Minibinder variants against an actinomycete acyl-CoA thioesterase

The target was an acyl-CoA thioesterase from Actinomycetota, possibly a single domain of the full protein. Its binding site spanned helices, strands and neighboring loops, with acidic residues lying beside aliphatic and aromatic side chains.

Target sequence: MTYSMDIKIRYGEVDRQGVVFNAHYLAYLDDVVDSWLREFEGDFESLGWDLMLKNASLEWHGPAGIGEVLNVQANVSRWGNTSFDISFEVKVGNRLVLTAKIVYVGVRTGTTETLQVPEKIREYLSDGKIS

Starting binder, 84 residues: DGSRPEALREKLSSIYRRFGGADPPLFDRKVAEAVRVLEEGRPADEAEAIAREAVELIESPRGASLARASVEAYMSFYRRRHGQ

A model of the two together, with the target as the first chain:
């Protein structure tokens, strides 16, 4: 399954050298994942499961600036035992801006105790099915 | 300029506001101190250590993990830009 979300850039020019660029895009990407999960369940934390960002890898392919709309496409690219990778492709129109991978770890809500992804959430993120 | 230390303050404050924490005045002071270290040209490792102390004040494990990754990303860029 590929999830898609549009984000309008609110701040000035994208810096081609990147840490503010990294931090800015990293927050956008995490917001996409949050929105994706909340389409399955608006209060998914009440299921006793949450996620933490473990690491991220971002690769820039070109700049984007204020007034442009970022189209973010996301899919799970790897399932581990308690972790999973989400791969991202970010475009403005047909112009590739960024590719990225974030590794998330499932945890018990409110803690850092690792926990497997609930089967219904795993099925939703993989297949787009709500049961 | 994305390398300006105010970019770090803005990001950490935004995360703290979203996810909350136990001691907002202490969080603000830690972030301001990290920014001041960078503005004074002191070692980036000092600023990073202080910024990580601020991250520890974020109550949400999710918020803390996002903030930690954001600090790491900012400091990597800062070090490249300033030869540290």
């Amino acid at each position: 399954m590929t999830y898609s979300m549009d984000i309008k850039i609110r701040y000035g020019e994208v810096d081609r050298q990147g840490v503010v660029f990294n931090a800015h895009y990293l927050a956008y990407l995490d917001d996409v994942v949050d929105s994706w999960l909340r389409e399955f369940e608006g209060d998914f934390e009440s299921l006793g499961w949450d996620l933490m960002l473990k690491n991220a890898s971002l690769e820039w392919h070109g700049p984007a600036g204020i007034g442009e709309v970022l189209n973010v496409q996301a899919n799970v690219s790897r399932w581990g035992n308690t972790s999973f990778d989400i791969s991202f492709e970010v475009k403005v129109g047909n112009r590739l801006v960024l590719t990225a991978k974030i590794v998330y770890v499932g945890v018990r809500t409110g803690t850092t105790e690792t926990l497997q992804v609930p089967e219904k959430i795993r099925e939703y993120l993989s297949d787009g099915k709500i049961s | 300029d994305g390398s300006r230390p105010e970019a770090l303050r803005e990001k950490l404050s935004s995360i703290y506001r979203r996810f909350g924490g136990a001691d907002p005045p202490l969080f603000d002071r830690k972030v301001a101190e990290a920014v001041r270290v960078l503005e004074e040209g002191r070692p980036a490792d000092e600023a990073e250590a202080i910024a990580r102390e601020a991250v520890e004040l974020i109550e949400s494990p999710r918020g803390a993990s996002l903030a930690r990754a954001s600090v790491e990303a900012y400091m990597s860029f800062y070090r490249r830009r300033h030869g540290q």

All structures and effects on binding described here were computed, and none was tested experimentally.

The starting binder met the target mainly through helix 4. There, Pro61 rested against target Met52 and the Gly110 to Thr112 loop, while Arg62 formed salt bridges with target Asp30 and Asp34, close to the like charge of target Arg38. Binder Ser65 lay against target Met52 and Leu53, hydrogen bonding to the Leu53 backbone, and binder Leu66 contacted target Leu26 and Asp30. From helix 1, binder Arg18 paired with target Asp31. Each variant was made from the best binder so far, called the template, and compared with it.

1. The predicted change in binding for Phe77Trp was negligible. Phe77, on binder helix 4, had no steady contact with the target, and the larger indole only grazed target Asn22. The added ring surface apparently found little to cover, and the starting design remained the template.

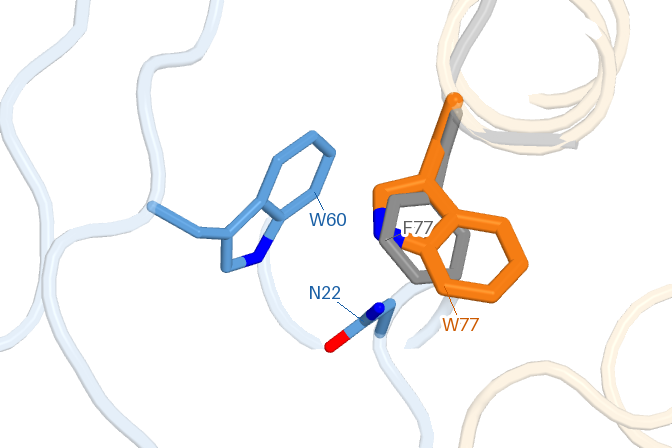
Phe77Trp near target Asn22 and Trp60, with the old binder overlaid on the new pose, the old side chain in gray, the new one in orange and target residues in blue. Each close-up shows one of several predicted models, with close polar atoms joined by dashes; the description keeps to bonds found in a majority of the models.

2. Binding was evaluated for Pro61Val, which was predicted neither to help nor to hurt. On helix 4, valine kept proline's contacts with target Met52, Thr111 and Thr112 but not the one with Gly110. Both side chains are compact and nonpolar, which may be all this spot required. Pro61 was retained.

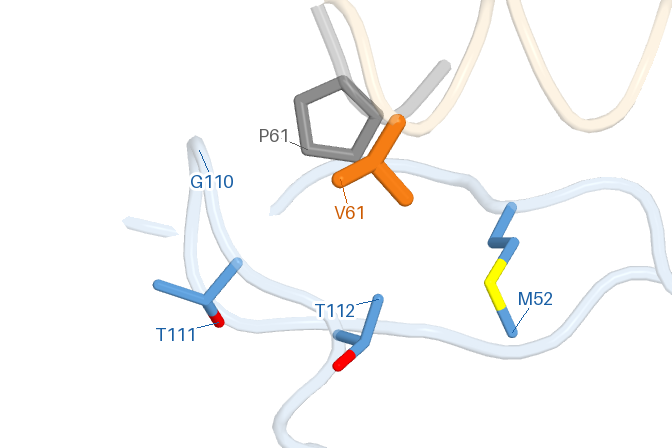
Pro61Val beside target Met52, Gly110, Thr111 and Thr112.

3. The expected effect of Ala69Leu + Arg80Asn was stronger binding. On helix 4, Ala69 had scarcely reached target Leu26 and Leu53, whereas leucine packed against both and against Asn55. Binder Leu66 also gained contact with target Leu53, and binder Arg68 hydrogen bonded to that residue's backbone. Position 80, farther along the helix, made no steady target contact before or after. Better filling of the nonpolar surface by Leu69 was the more plausible cause, but neither mutation was tried alone. Both entered the template.

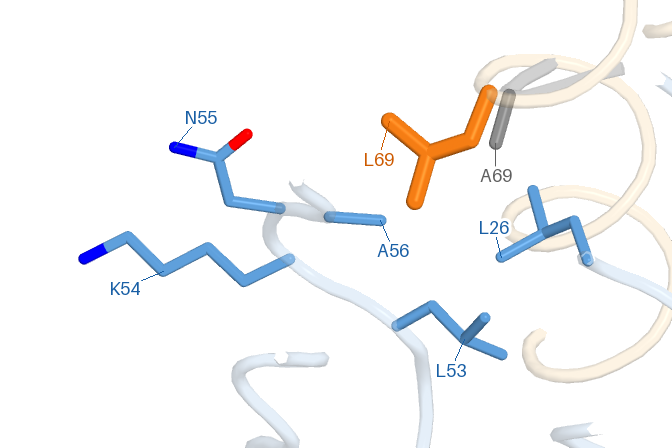
Ala69Leu among target Leu26, Leu53, Lys54, Asn55 and Ala56.

4. Ser65Ala pushed predicted binding sharply downward. Ser65 on helix 4 had fitted against target Met52 and Leu53 and hydrogen bonded to the Leu53 backbone. With alanine, the binder could not be placed reliably on the target, so there were no new contacts to interpret. Since alanine differs only by lacking the hydroxyl, the result suggested that this hydrogen bond helped anchor the helix to the target strand. The template kept Ser65.

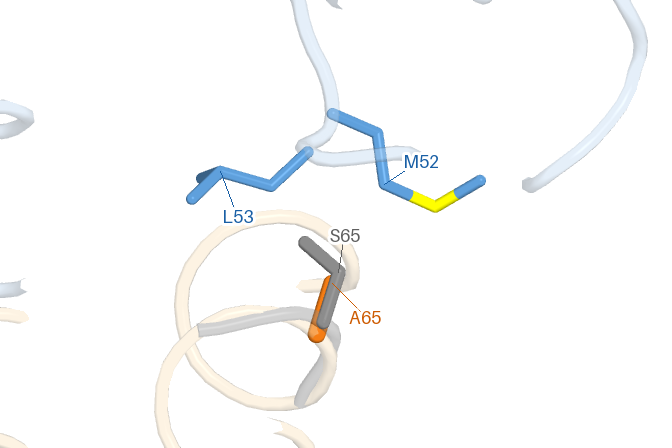
Ser65Ala next to target Met52 and Leu53.

5. With Ser65Leu in place, modeled binding was far weaker than for the template. Again no trustworthy pose emerged. Leucine might seem a good match for target Met52 and Leu53, but its side chain cannot hydrogen bond, and it may also have been too bulky for so close an approach. Taken with alanine, it pointed to a need for the serine hydroxyl, and the mutation was dropped.

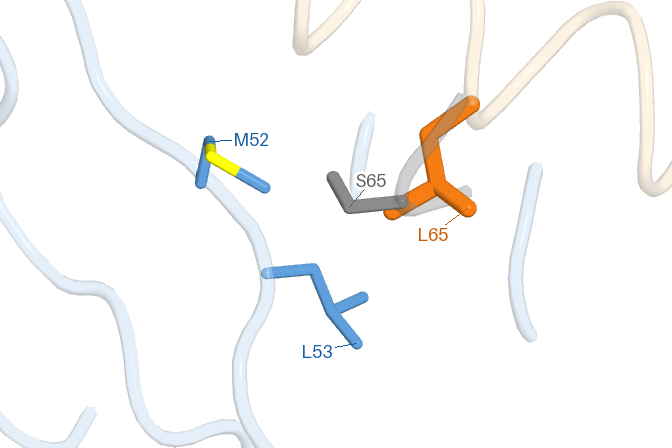
Ser65Leu next to target Met52 and Leu53.

6. For Gly2Asp, the computed change in binding was essentially none. Gly2, in the binder's N-terminal loop, had only brushed target Asp15 and Phe21. Aspartate packed against target Phe21 and Asn22 and hydrogen bonded to both the backbone and side chain of Asn22. These added contacts did not explain the unchanged outcome. Gly2 stayed.

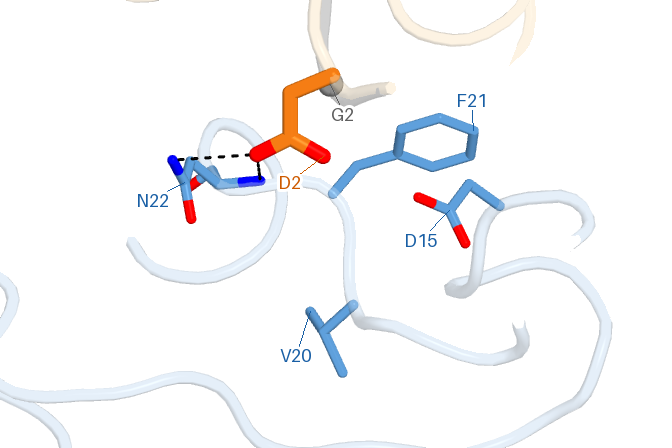
Gly2Asp near target Asp15, Val20, Phe21 and Asn22.

7. Evaluation of Leu66Phe predicted that it hurt binding. Leu66 on helix 4 had contacted target Leu26, Asp30 and Leu53. Phenylalanine kept these and added Ala27, but binder Pro61 lost its packing against target Thr112. The larger, rigid ring may have nudged the helix enough to loosen the fit nearby. Leu66 was retained.

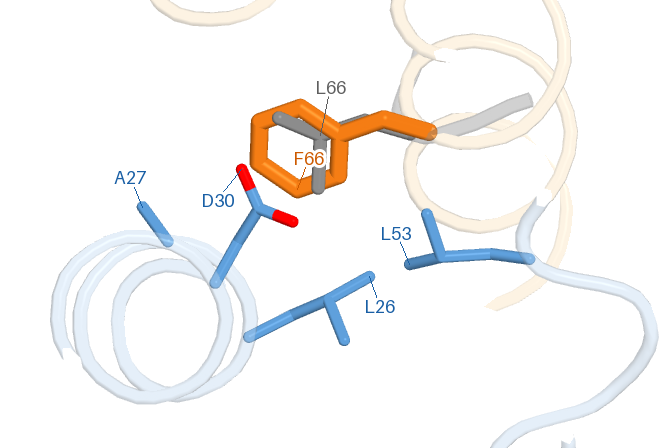
Leu66Phe among target Leu26, Ala27, Asp30 and Leu53.

8. The predicted effect of Arg4Pro was that binding became stronger. In the N-terminal loop, Arg4 had placed its positive charge near target Arg16. Proline removed that pairing and lay against target Phe21. Binder Ser3 also gained contact with Phe21, and binder Lys11 with target Ala27. Relief of repulsion and a better seating of the loop could each have contributed in this template. Pro4 was carried forward.

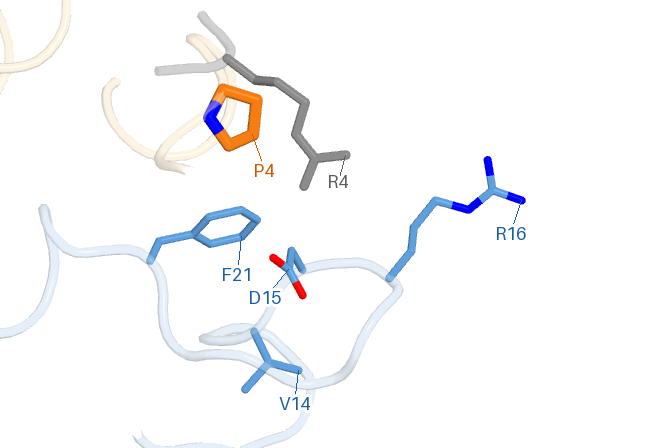
Arg4Pro near target Val14, Asp15, Arg16 and Phe21.

9. Lys11Ile moved computed binding upward. Lys11 on helix 1 had hydrogen bonded to target His24 and packed against His24 and Ala27. Isoleucine gave up the hydrogen bond and sat against target Ala23 and His24. Binder Tyr74 gained contacts with target Phe21 and Ala23, while binder Ser3 and Pro4 lost theirs with Phe21. Removing a long, positively charged side chain from this largely uncharged patch may have outweighed the lost bond. Ile11 joined the template.

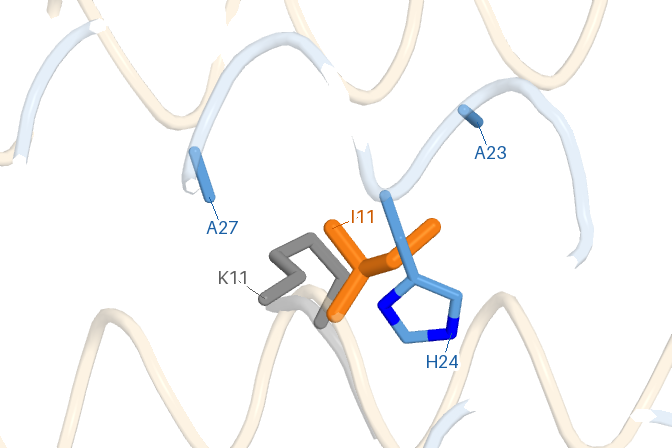
Lys11Ile facing target Ala23, His24 and Ala27.

10. With Ala73Leu in place, predicted binding was stronger than for the template. Ala73 on helix 4 had made only glancing contact with target Ala23, whereas leucine packed against both Ala23 and Trp60. Contact with target Phe21 passed from binder Tyr74 back to binder Pro4. The longer side chain probably covered hydrophobic surface that a methyl group could not reach. Leu73 was carried forward.

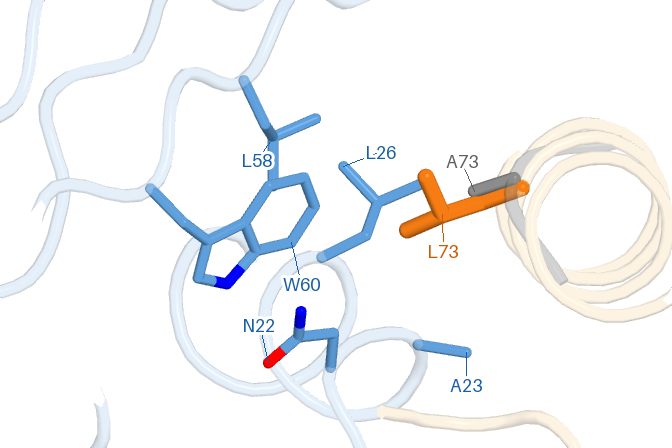
Ala73Leu among target Asn22, Ala23, Leu26, Leu58 and Trp60.

11. The modeled change in binding for the reversion Pro4Arg was negligible. Arginine again sat near the like charge of target Arg16, but this time it also packed against target Phe21, as proline did. That contact may have offset the repulsion, or the loop may have mattered less once Ile11 and Leu73 were present. Proline's advantage in variant 8 thus seemed to depend on the surrounding sequence. The template kept Pro4.

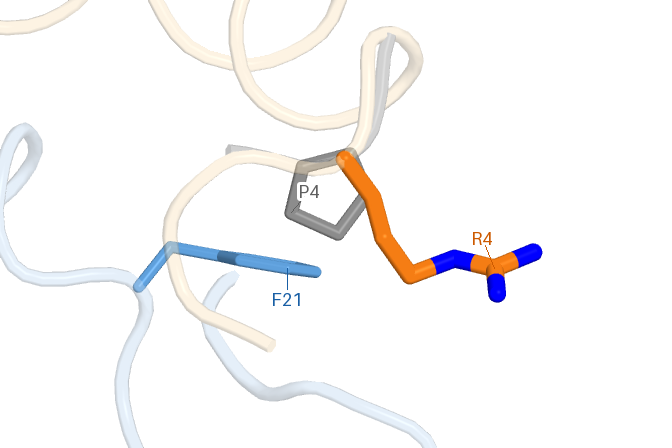
Pro4Arg beside target Phe21.

12. Binding was computed for Leu73Ile, which neither helped nor hurt. Isoleucine preserved the contacts with target Ala23 and Trp60 and also reached Leu26. The two isomers probably covered the patch about equally well, suggesting that nonpolar bulk mattered more than the position of the branch. Leu73 stayed.

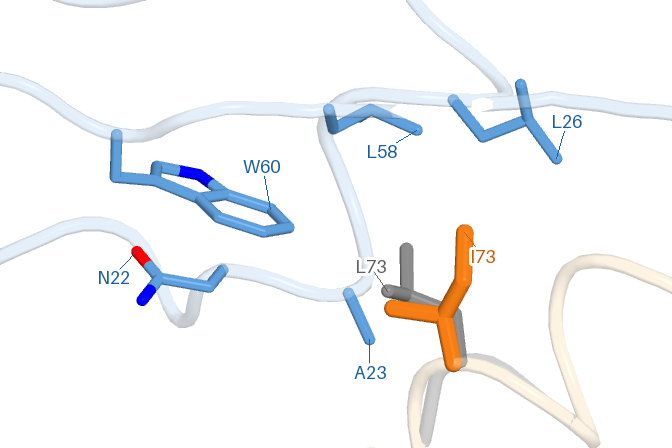
Leu73Ile among target Asn22, Ala23, Leu26, Leu58 and Trp60.

13. The expected effect of Pro4Ala + Leu69Val was neither stronger nor weaker binding. Alanine lost proline's contact with target Phe21. Leu69 lay against target Leu53 and Asn55 in this template, while valine met Leu26 and Asn55. Elsewhere, binder Glu10 gained target Phe21, binder Leu73 gained target Leu58, and binder Arg68 hydrogen bonded to the target Leu53 backbone. Binder Pro61 and Tyr74 lost target Thr112 and Ala23, respectively. Gains and losses may have balanced, though the separate effects of the mutations were unresolved. Neither was kept.

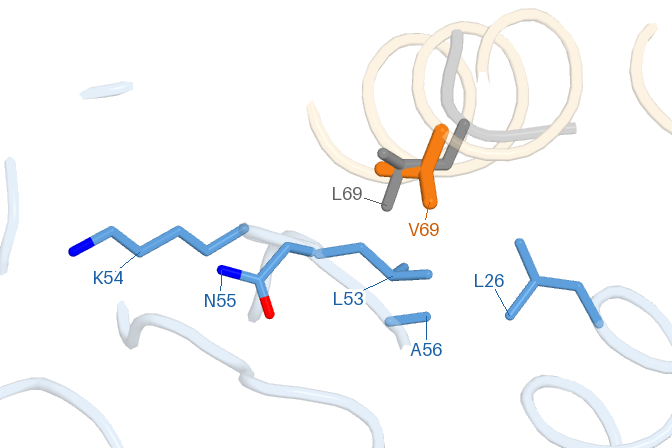
Leu69Val among target Leu26, Leu53, Lys54, Asn55 and Ala56.

14. Asp1Phe left predicted binding basically where it was. At the binder's N terminus, Asp1 had skimmed target Val20, Phe21 and Asn22. Phenylalanine made no lasting contact, although binder Arg62 gained a hydrogen bond to the backbone of target Asp30. The chain end may have been too mobile to hold a ring against the target. The template was unchanged.

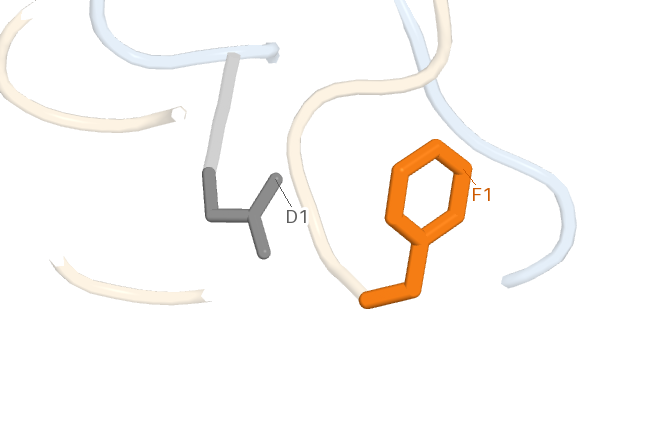
Asp1Phe with the old binder overlaid on the new pose and no target residue close enough to be drawn.

15. With Phe19Leu in place, modeled binding was about the same as for the template. Phe19 on helix 1 had only just reached target Asp30, and leucine had no steady partner on the target. There was probably little interaction to lose at this peripheral position. Phe19 was retained.

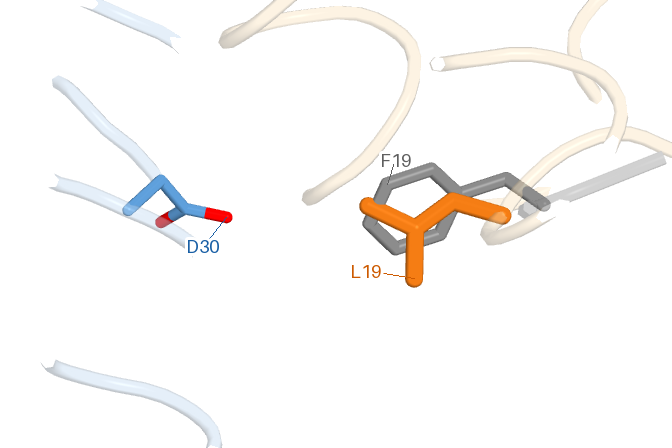
Phe19Leu near target Asp30.

16. For Glu10Asp, the predicted change in binding was essentially none. Both acids made only light contact from helix 1 to target Gly12 and His24, so shortening the side chain while keeping its charge seemed to alter little. Binder Asp1 gained packing and a backbone hydrogen bond at target Asn22, without evident benefit. Glu10 stayed.

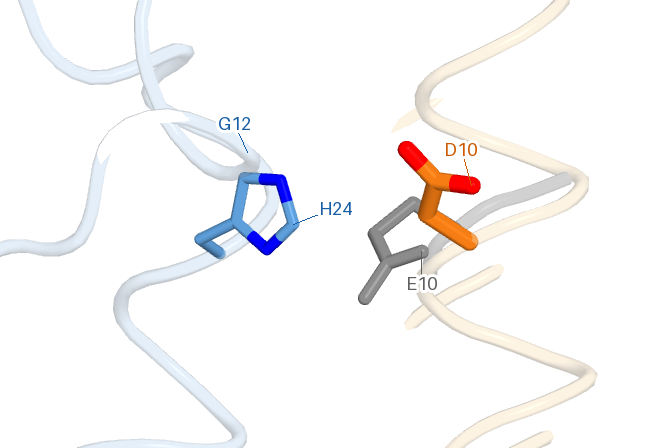
Glu10Asp near target Gly12 and His24.

17. Binding was evaluated for Ile11Phe, which was predicted neither to help nor to hurt. The ring kept contact with target Ala23 but lost His24. Binder Glu6 gained target Phe21, binder Glu10 came against the like-charged target Glu13, and binder Tyr74 lost target Ala23. The interface apparently accommodated a larger nonpolar residue through offsetting adjustments. Ile11 was retained.

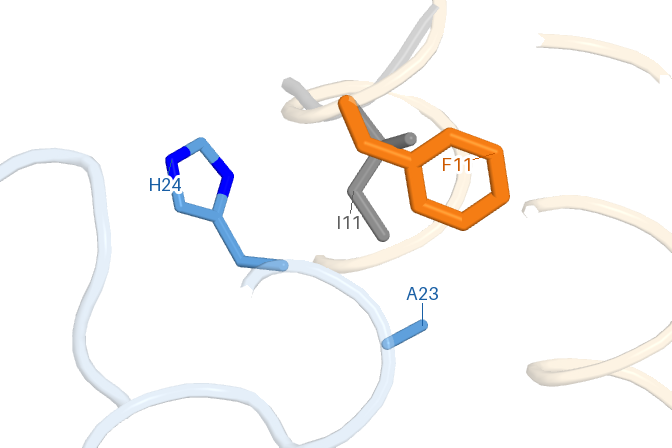
Ile11Phe facing target Ala23 and His24.

18. The expected effect of Ile11Glu was that binding became neither stronger nor weaker. Glutamate lost target Ala23 but packed against and hydrogen bonded to His24. Binder Asp1 gained packing and a backbone hydrogen bond at target Asn22, and binder Ser3 gained target Phe21. Since an acid did as well as isoleucine or phenylalanine, the gain in variant 9 may have owed more to removing lysine than to adding hydrophobicity. The template kept Ile11.

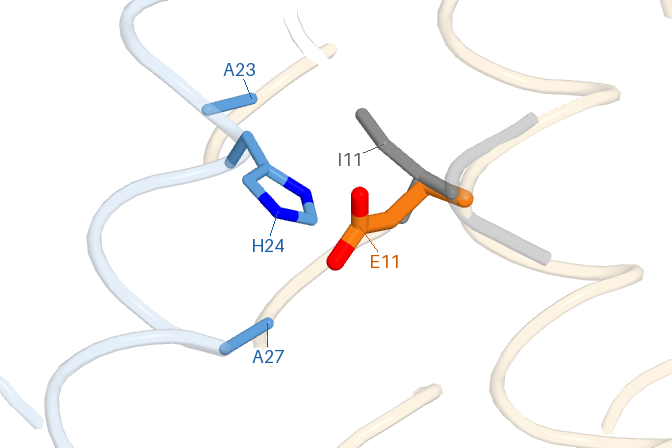
Ile11Glu facing target Ala23, His24 and Ala27.

19. Asp28Glu moved computed binding in neither direction. Position 28 lay on binder helix 2, where neither acid made steady contact with the target. A conservative change away from the interface presumably had little to act on, and it was not kept.

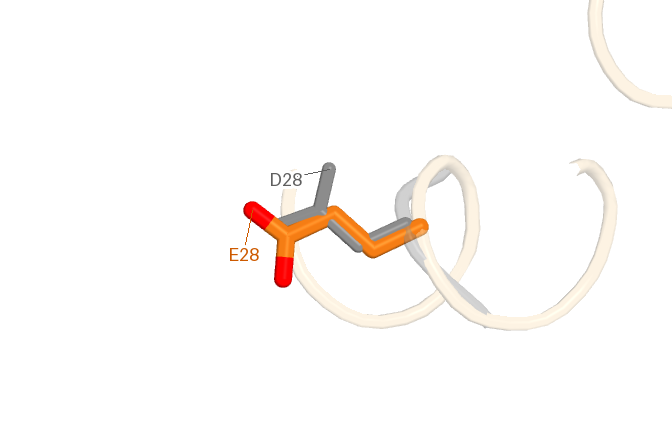
Asp28Glu, with no target residue close enough to be drawn.

The best design overall was variant 10, which carried Arg4Pro + Lys11Ile + Ala69Leu + Ala73Leu + Arg80Asn. Its predicted binding was far stronger than that of the starting design, and its interface was modeled with confidence.

Final binder sequence: DGSPPEALREILSSIYRRFGGADPPLFDRKVAEAVRVLEEGRPADEAEAIAREAVELIESPRGASLARLSVELYMSFYRNRHGQ

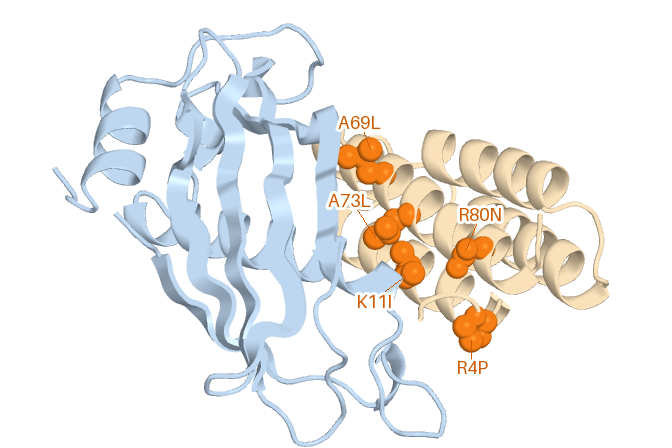
The whole final complex, with the target in pale blue, the binder in pale orange and the side chains that differ from the start as orange spheres.

The predictions favored an interface carried by binder helix 4, with serine at position 65 hydrogen bonding to the backbone of target Leu53. Around it they favored medium-sized aliphatic side chains: leucine at 66 against target Leu26, Ala27, Asp30 and Leu53, and leucine or isoleucine at 73 against target Ala23 and Trp60. Leucine at 69, against target Leu53 and Asn55, was part of an improved variant and valine was tolerated, though each was tried only alongside another mutation. Proline or valine suited position 61, beside target Met52 and the threonine loop. Binder Tyr74 and Phe77 extended the final interface over target Ala23, Asn22 and Trp60.

Positive charge faced the target's acidic patch in the final model. Binder Arg18 paired with target Asp30, Asp31 and Asp34, and binder Arg62 with target Asp30, Asp34 and Asp50, although neither arginine was varied. At binder position 11, near target Ala23 and His24, isoleucine, phenylalanine and glutamate served about equally. Proline at binder position 4, against target Phe21, was favored in an earlier template but was later interchangeable with arginine.

The predictions argued most strongly against replacing binder Ser65 with a nonpolar residue, small or large. They also disfavored phenylalanine at 66, lysine at 11 and alanine at 73. The changes tried at binder positions 1, 2, 10, 19, 28 and 77 brought no predicted gain, even where they added contacts.